# Fitting a helical minibinder to an acidic surface

A surface that mixes carboxylates with nonpolar groups poses a chemical problem: a binder must cover the greasy parts while accommodating charged neighbours that are well solvated in water. The target here, a barstar (barnase inhibitor) domain-containing protein from Streptomycetaceae, presented such a site across its helices, strands and loops. All structures and binding effects described here were predicted by computation, and none was measured in a laboratory.

Target sequence: MTSPVDLPELPELPDGGLPGLFEGTVPPGVYRCDSVGPDVLMQADAANWTGAVIDLSDVTDKAEFMNRCATGLELPGWFGHNWDALADSLTDLSWWGETDGYLLMTAGWPGFEQADPKAAATAVNVFTAAVGYWAVRDAPLSVLLG

Starting binder sequence: SAELFSKMTDEELEVLFEIFHDMLATAEAIIQYYEERGDKSRAAERIKHELRKLQDALIVDMAEIRRELKRRREARQ

Modelled complex:
């Protein structure tokens, strides 16, 4: 199946790329990553990065995706469950505490992408914009889609 | 699980985190065994598929445990 013309192409996180993200030798970005390894949360903690995981298992549409984002990002009760609200929330990660960087991971991305490719493409655009917002600030954001 | 973890002690959460980490690492080792062999049998593909699903569930729970422990630490300050 060929991708639609409007879907963004995403780089794969290279082997050893996780330490590179923490050290700054791999640029912040939205990356495909099938496996982050068993030590990812301990590695983030050691780097003084804050990690969050969005559970996308069995997610088939935008509404479920938004609910899972709210849970995984610990978004407040006033979160509006729409793309603009998600974009705004990703530019204010202060509730994660003080940190040298933010690592956002998904679990189950390929299934979600297959079930709702249009919502997945929009999500990538939102994540990419958020990465860009933080790239010129004190703490970078990277997103690993797996 | 976040609701359940909120009812557990710090020590229980730390032990549970270690258990999930060991399960995650074991699943990874088995997946890698089949990847390195290039085994494309139905059994090998099913094993890898189910173990990746398990890994996904474990990392979600581990992240929730770490979040709860962090919340408790900050509340004490």
């Amino acid at each position: 199946m060929t991708s639609p013309v409007d879907l963004p192409e995403l780089p794969e996180l290279p082997d050893g790329g996780l330490p590179g993200l923490f050290e700054g030798t791999v640029p912040p970005g939205v990356y495909r990553c099938d496996s982050v390894g068993p030590d990812v949360l301990m590695q983030a903690d050691a780097a003084n990065w804050t990690g969050a995981v969005i559970d996308l298992s069995d997610v088939t549409d935008k509404a479920e995706f938004m609910n899972r984002c709210a849970t995984g990002l610990e978004l407040p009760g006033w979160f509006g469950h729409n793309w603009d609200a998600l974009a705004d929330s990703l530019t204010d990660l202060s509730w994660w505490g003080e940190t040298d960087g933010y690592l956002l991971m998904t679990a189950g991305w390929p299934g979600f992408e297959q079930a709702d490719p249009k919502a997945a493409a929009t999500a990538v655009n939102v994540f990419t914009a958020a990465v860009g917002y933080w790239a010129v600030r004190d703490a970078p954001l990277s997103v690993l889609l797996g | 699980s976040a609701e359940l973890f909120s009812k557990m002690t710090d020590e229980e959460l730390e032990v549970l985190f270690e258990i999930f980490h060991d399960m995650l690492a074991t699943a990874e080792a088995i997946i890698q065994y089949y990847e390195e062999r290039g085994d494309k049998s139905r059994a090998a593909e099913r094993i890898k598929h189910e173990l990746r699903k398990l890994q996904d569930a474990l990392i979600v729970d581990m992240a929730e445990i770490r979040r709860e422990l962090k919340r408790r630490r900050e509340a004490r300050q």

The binder had 77 residues and faced the target with its second and third helices. Each variant was made from the working design, meaning the best design so far, and compared with it. All substitutions were in the binder.

## 1. Position 56

Changing aspartate 56 to alanine was expected to help greatly. In the third helix, Asp56 had rested against target Ala107, whereas Ala56 lay against target Asp55. The binder shifted, so that His49 hydrogen-bonded to target Asp58 and Lys53 met target Ser57 and Asp58, while some contacts with target Pro38, Asp39 and Leu41 were lost. Removing a carboxylate probably let the helix settle beside this acidic stretch. The variant became the working design.

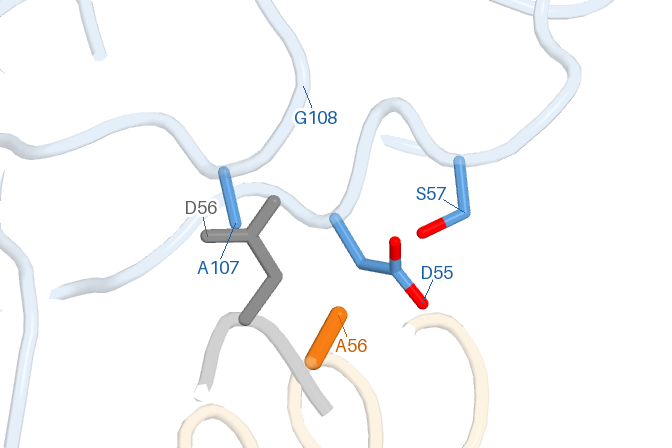
Aspartate 56 to alanine, with the old side chain in gray, the new one in orange, and target Asp55, Ser57, Ala107 and Gly108 in blue. Throughout, dashed lines are the polar contacts of just the one model drawn; the text counts only contacts that most of the models share.

## 2. Positions 24 and 74

The variant combining leucine 24 to histidine with glutamate 74 to glutamine was expected to be a stronger binder. In the second helix, His24 kept leucine's contact with target Pro38. Near the binder's end, Gln74 retained a hydrogen bond to the backbone of target Glu98 and also touched target Gly97. A neutral amide may have eased repulsion from this acidic loop, although neither substitution was tested alone. Both were carried forward.

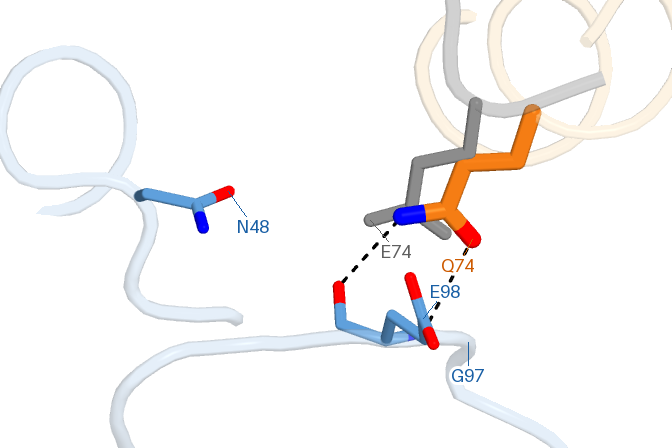
Glutamate 74 to glutamine, beside target Asn48, Gly97 and Glu98.

## 3. Position 56

Substituting alanine 56 to asparagine was expected to make little difference. Asn56 exchanged alanine's contact with target Asp55 for one with target Ala107 and a hydrogen bond to target Ser57. Because asparagine is about the size of aspartate but neutral, charge was probably the original residue's main drawback. The working design kept Ala56.

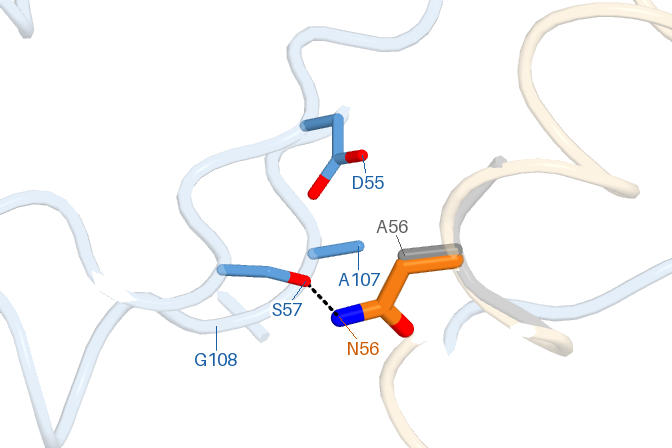
Alanine 56 to asparagine, near target Asp55, Ser57 and Ala107.

## 4. Positions 64 and 66

Together, glutamate 64 to arginine and arginine 66 to tyrosine were expected to neither help nor hurt. Arg64 turned a like-charge approach to target Glu74 into a salt bridge and hydrogen-bonded to the backbone of target Thr71. Tyr66 lay across target Leu41, Met42 and Asp45 but gave up the salt bridge to that aspartate. Gains and losses may have cancelled, and the pair was set aside.

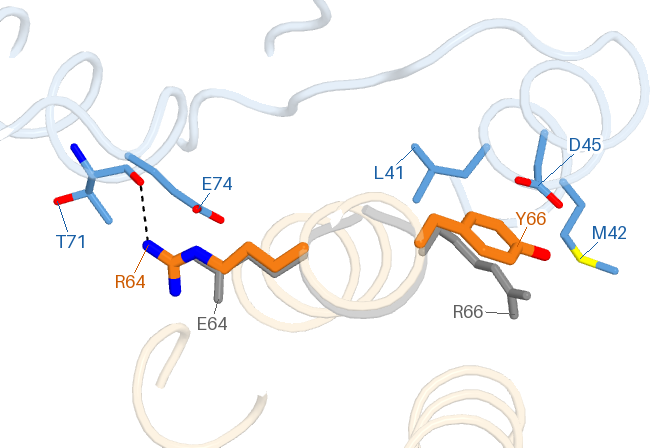
Arginine 66 to tyrosine and glutamate 64 to arginine, with target Leu41, Met42, Asp45, Thr71 and Glu74.

## 5. Positions 59 and 66

With isoleucine 59 to threonine and arginine 66 to asparagine, binding was expected to stay about the same. The smaller Thr59 still reached target Gly37 and Val53 but no longer Pro38. Asn66 touched target Asp45 without a salt bridge. The contacts did not explain why these losses cost so little, and neither substitution was kept.

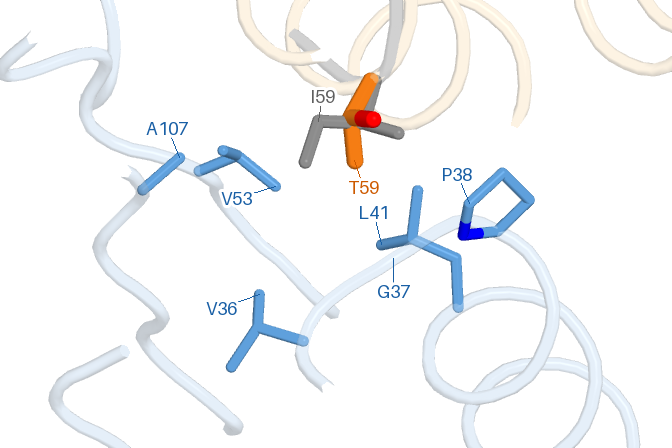
Isoleucine 59 to threonine, facing target Gly37, Pro38 and Val53.

## 6. Position 74

Changing glutamine 74 to tyrosine was expected to give a comparable binder. Glutamine had hydrogen-bonded to the backbone of target Glu98, and tyrosine also touched and hydrogen-bonded to that residue, though it lost target Gly97. The position apparently accepted neutral polar groups of quite different sizes. Gln74 stayed.

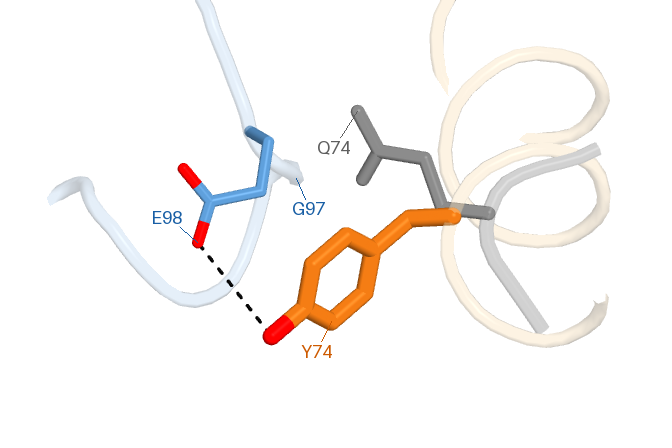
Glutamine 74 to tyrosine, next to target Gly97 and Glu98.

## 7. Positions 56 and 59

The pairing of alanine 56 to leucine with isoleucine 59 to leucine was expected to hurt. Leu56 extended beyond target Asp55 to Ser57 and Ala107, while binder Lys53 lost its contact with that serine. Leu59 added target Val36 to isoleucine's contacts. A bulky nonpolar group at 56 may have crowded polar neighbours, but this variant alone could not assign the cost. The working design was unchanged.

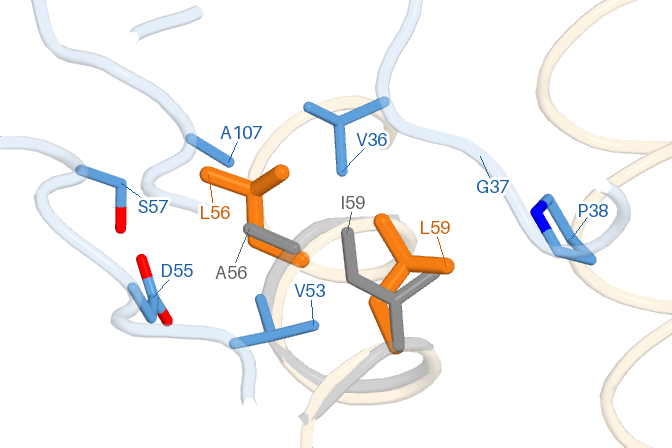
Isoleucine 59 to leucine and alanine 56 to leucine, among target Val36, Pro38, Val53, Asp55, Ser57 and Ala107.

## 8. Positions 21 and 64

For histidine 21 to isoleucine with glutamate 64 to glycine, no clear change in binding was expected. His21 had leaned on target Pro38, whereas Ile21 only grazed target Pro38 and Met42. Gly64 removed the negative charge near target Glu74. Either both positions mattered little, or that relief was offset by looser packing and glycine's poor helix propensity. Neither substitution was adopted.

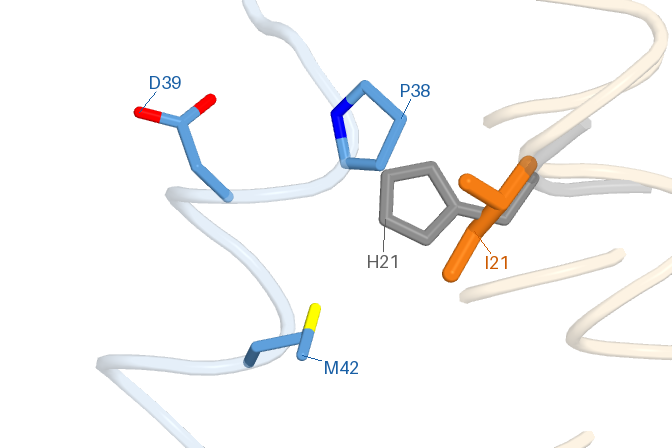
Histidine 21 to isoleucine, near target Pro38, Asp39 and Met42.

## 9. Positions 17 and 62

A variant carrying phenylalanine 17 to histidine and methionine 62 to valine was expected to bind about as well as the working design. His17 preserved the contact with target Met42, and Val62 reached target Leu41 as well as Pro38. Binder His21 gained a hydrogen bond to target Asp39, but binder Ala56 and Val60 left target Asp55. This looked like an even trade between two parts of the site, and it was not retained.

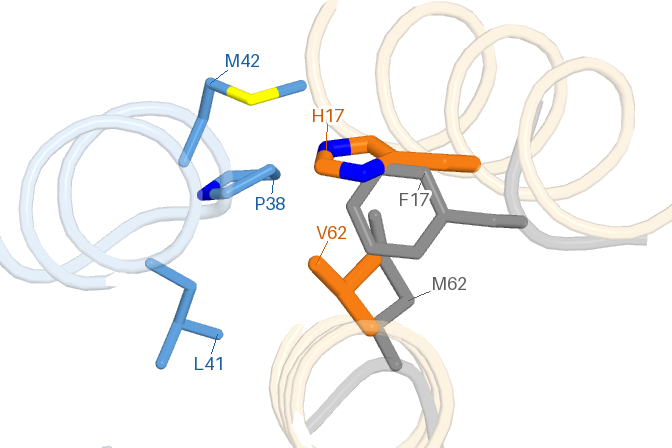
Methionine 62 to valine and phenylalanine 17 to histidine, with target Pro38, Leu41 and Met42.

## 10. Positions 67 and 70

Changing arginine 67 to asparagine and lysine 70 to leucine was expected to produce a weaker binder. Arg67 had stretched along target Thr50, Ala52 and Trp96 and formed a salt bridge with target Glu74. The shorter Asn67 kept only the hydrogen bond to the backbone of target Gly51. Leu70 touched target Thr50 but could not replace lysine's hydrogen bond to target Asn48. Either loss could have mattered, and both original residues stayed.

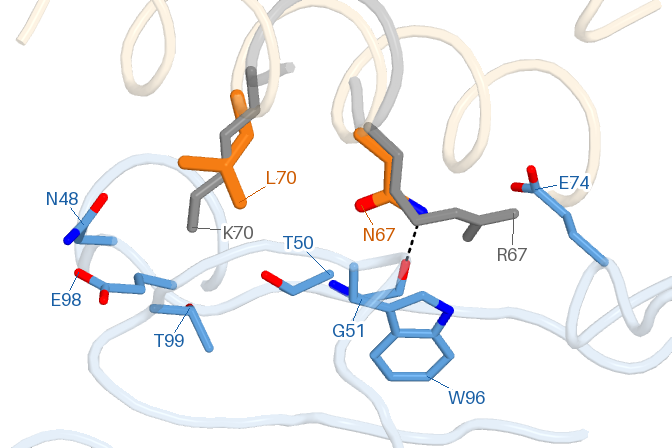
Arginine 67 to asparagine and lysine 70 to leucine, with target Asn48, Thr50, Gly51, Glu74 and Trp96.

## 11. Positions 2 and 52

Alanine 2 to glycine, together with arginine 52 to lysine, was expected to have little effect. In the first helix, Ala2 had only brushed target Glu74, and glycine made no lasting contact. Both residues at 52 scarcely reached target Ser57. These positions were probably too peripheral for such mild changes to matter, and the working design stood.

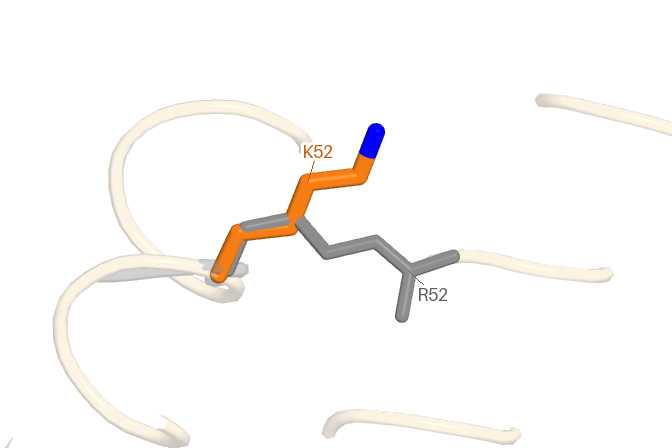
Arginine 52 to lysine, with no target residue close enough to be drawn.

## 12. Positions 24 and 53

The combination of histidine 24 to isoleucine and lysine 53 to leucine was expected to leave binding much as it was. Ile24 maintained the contact with target Pro38. Leu53 stayed against target Ser57 but lost the salt bridge to target Asp58, suggesting that this bridge was dispensable, at least alongside Ile24. The variant was not carried forward.

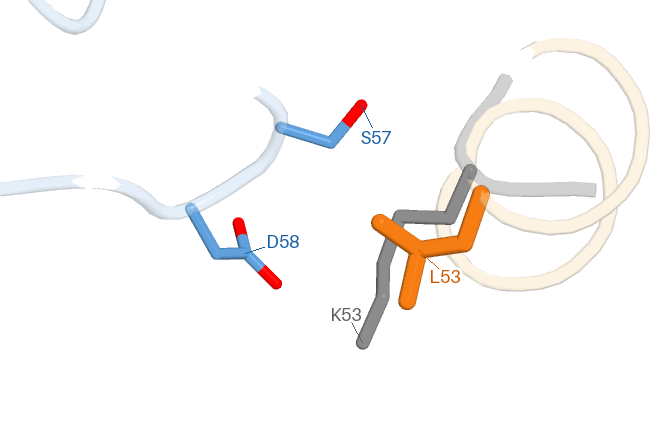
Lysine 53 to leucine, beside target Ser57 and Asp58.

## 13. Position 63

On its own, alanine 63 to leucine was expected to hurt. Alanine had touched target Leu41, and leucine additionally reached target Gly51, Ala52 and Val53. However, binder Ala56 and Val60 lost target Asp55, and binder Arg67 lost target Thr50. With contacts disappearing on both sides, the larger side chain probably propped the helix away from the surface. Ala63 was retained.

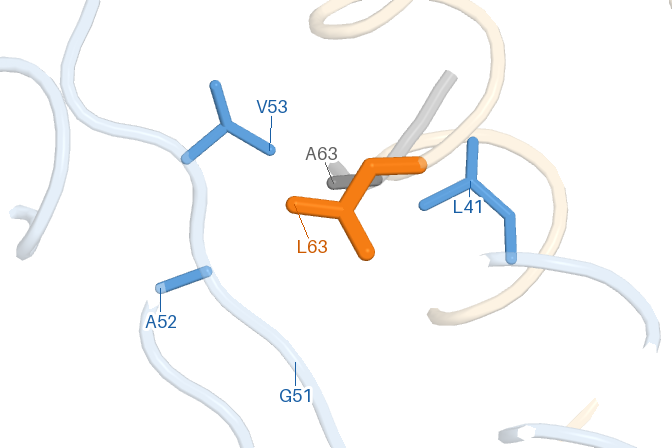
Alanine 63 to leucine, facing target Leu41, Gly51, Ala52 and Val53.

## 14. Positions 53 and 74

With lysine 53 to glycine and glutamine 74 to glutamate, the design was expected to be a weaker binder. Gly53 lost the salt bridge to target Asp58 and hardly reached target Ser57. Binder Glu74 kept glutamine's contacts but returned a negative charge beside target Glu98. Since variant 12 had tolerated losing the bridge, this repulsion or glycine's loosening of the helix seemed likelier causes. Both substitutions were dropped.

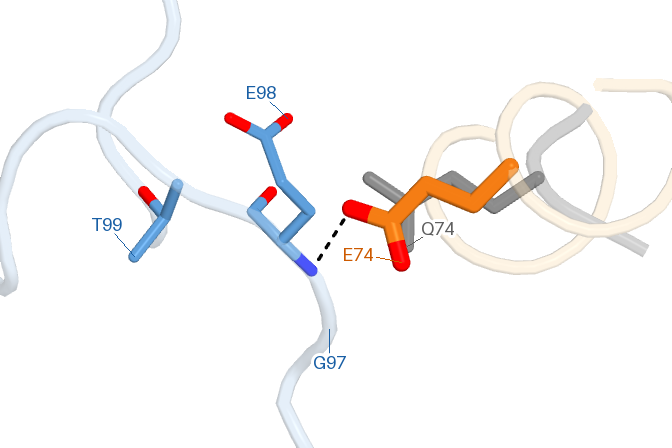
Glutamine 74 to glutamate, next to target Gly97, Glu98 and Thr99.

## 15. Positions 59 and 66

The pairing of isoleucine 59 to leucine with arginine 66 to lysine was expected to help. Leucine, which branches farther from the backbone, added target Val36 while keeping Gly37, Pro38 and Val53. Lys66 preserved the salt bridge to target Asp45 and also nestled against that residue. Either could have improved the fit, and both entered the working design. Leu59 had also appeared in variant 7, making Leu56 the likelier cause of that setback.

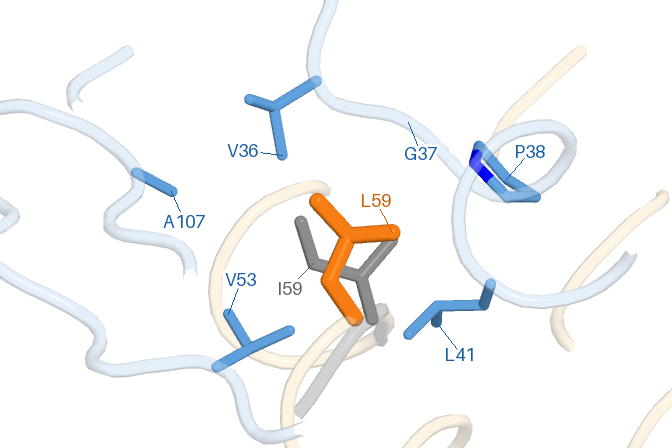
Isoleucine 59 to leucine, among target Val36, Gly37, Pro38 and Val53.

## 16. Positions 42 and 64

Changing arginine 42 to glutamate and glutamate 64 to alanine was expected to be roughly neutral. Binder position 42 made no persistent target contact in either form. Ala64 removed the like charge near target Glu74, but, as in variants 4 and 8, no net benefit followed, so that repulsion was probably mild. The pair was left out.

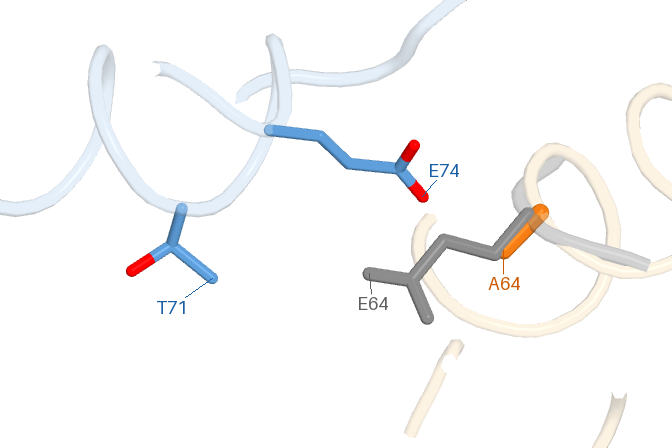
Glutamate 64 to alanine, near target Thr71 and Glu74.

## 17. Positions 59 and 70

Leucine 59 to tyrosine, combined with lysine 70 to leucine, was expected to hurt. Tyr59 added contacts with target Leu41 and Met105 and a hydrogen bond to the backbone of target Gly37. Leu70 forfeited hydrogen bonds to target Asn48 and the backbone of target Glu98. Both variants containing Leu70 fared worse, which pointed toward the lost lysine, although crowding by tyrosine remained possible. Neither substitution was kept.

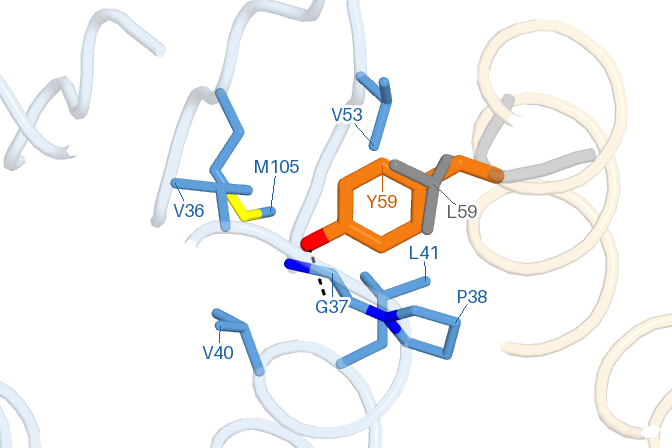
Leucine 59 to tyrosine, with target Val36, Gly37, Pro38, Leu41, Val53 and Met105.

## What the predictions favored

The best design was variant 15, which was expected to be a far stronger binder than the start. It carried leucine 24 to histidine, aspartate 56 to alanine, isoleucine 59 to leucine, arginine 66 to lysine and glutamate 74 to glutamine.

Final binder sequence: SAELFSKMTDEELEVLFEIFHDMHATAEAIIQYYEERGDKSRAAERIKHELRKLQAALLVDMAEIKRELKRRRQARQ

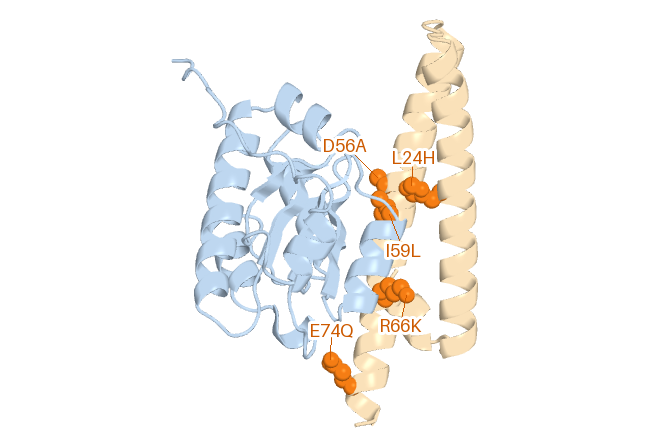
The final complex, with the target in pale blue, the binder in pale orange, and side chains that differ from the start as orange spheres.

The binder's third helix carried most of the modelled interface. At its centre, the predictions favored a small neutral residue at 56, leucine at 59 against target Val36 through Pro38 and Val53, and alanine at 63. Farther along, they favored long basic side chains: Arg67 paired with target Glu74, and Lys70 donated hydrogen bonds to the target's loops. Lys66 paired with target Asp45, though that position was more tolerant, as were 17, 21 and 24 in the second helix. Binder position 74 suited a neutral hydrogen-bonding residue.

The clearest things to avoid, each tested alone, were aspartate at 56 and the bulk of leucine at 63. Paired substitutions also cautioned against leucine at 56 or 70, a shortened side chain at 67 and glutamate at 74, and possibly glycine at 53 or tyrosine at 59. Overall, the predictions favored a closely seated helix with compact nonpolar residues in the middle and neutral or basic groups toward the target's acidic edges.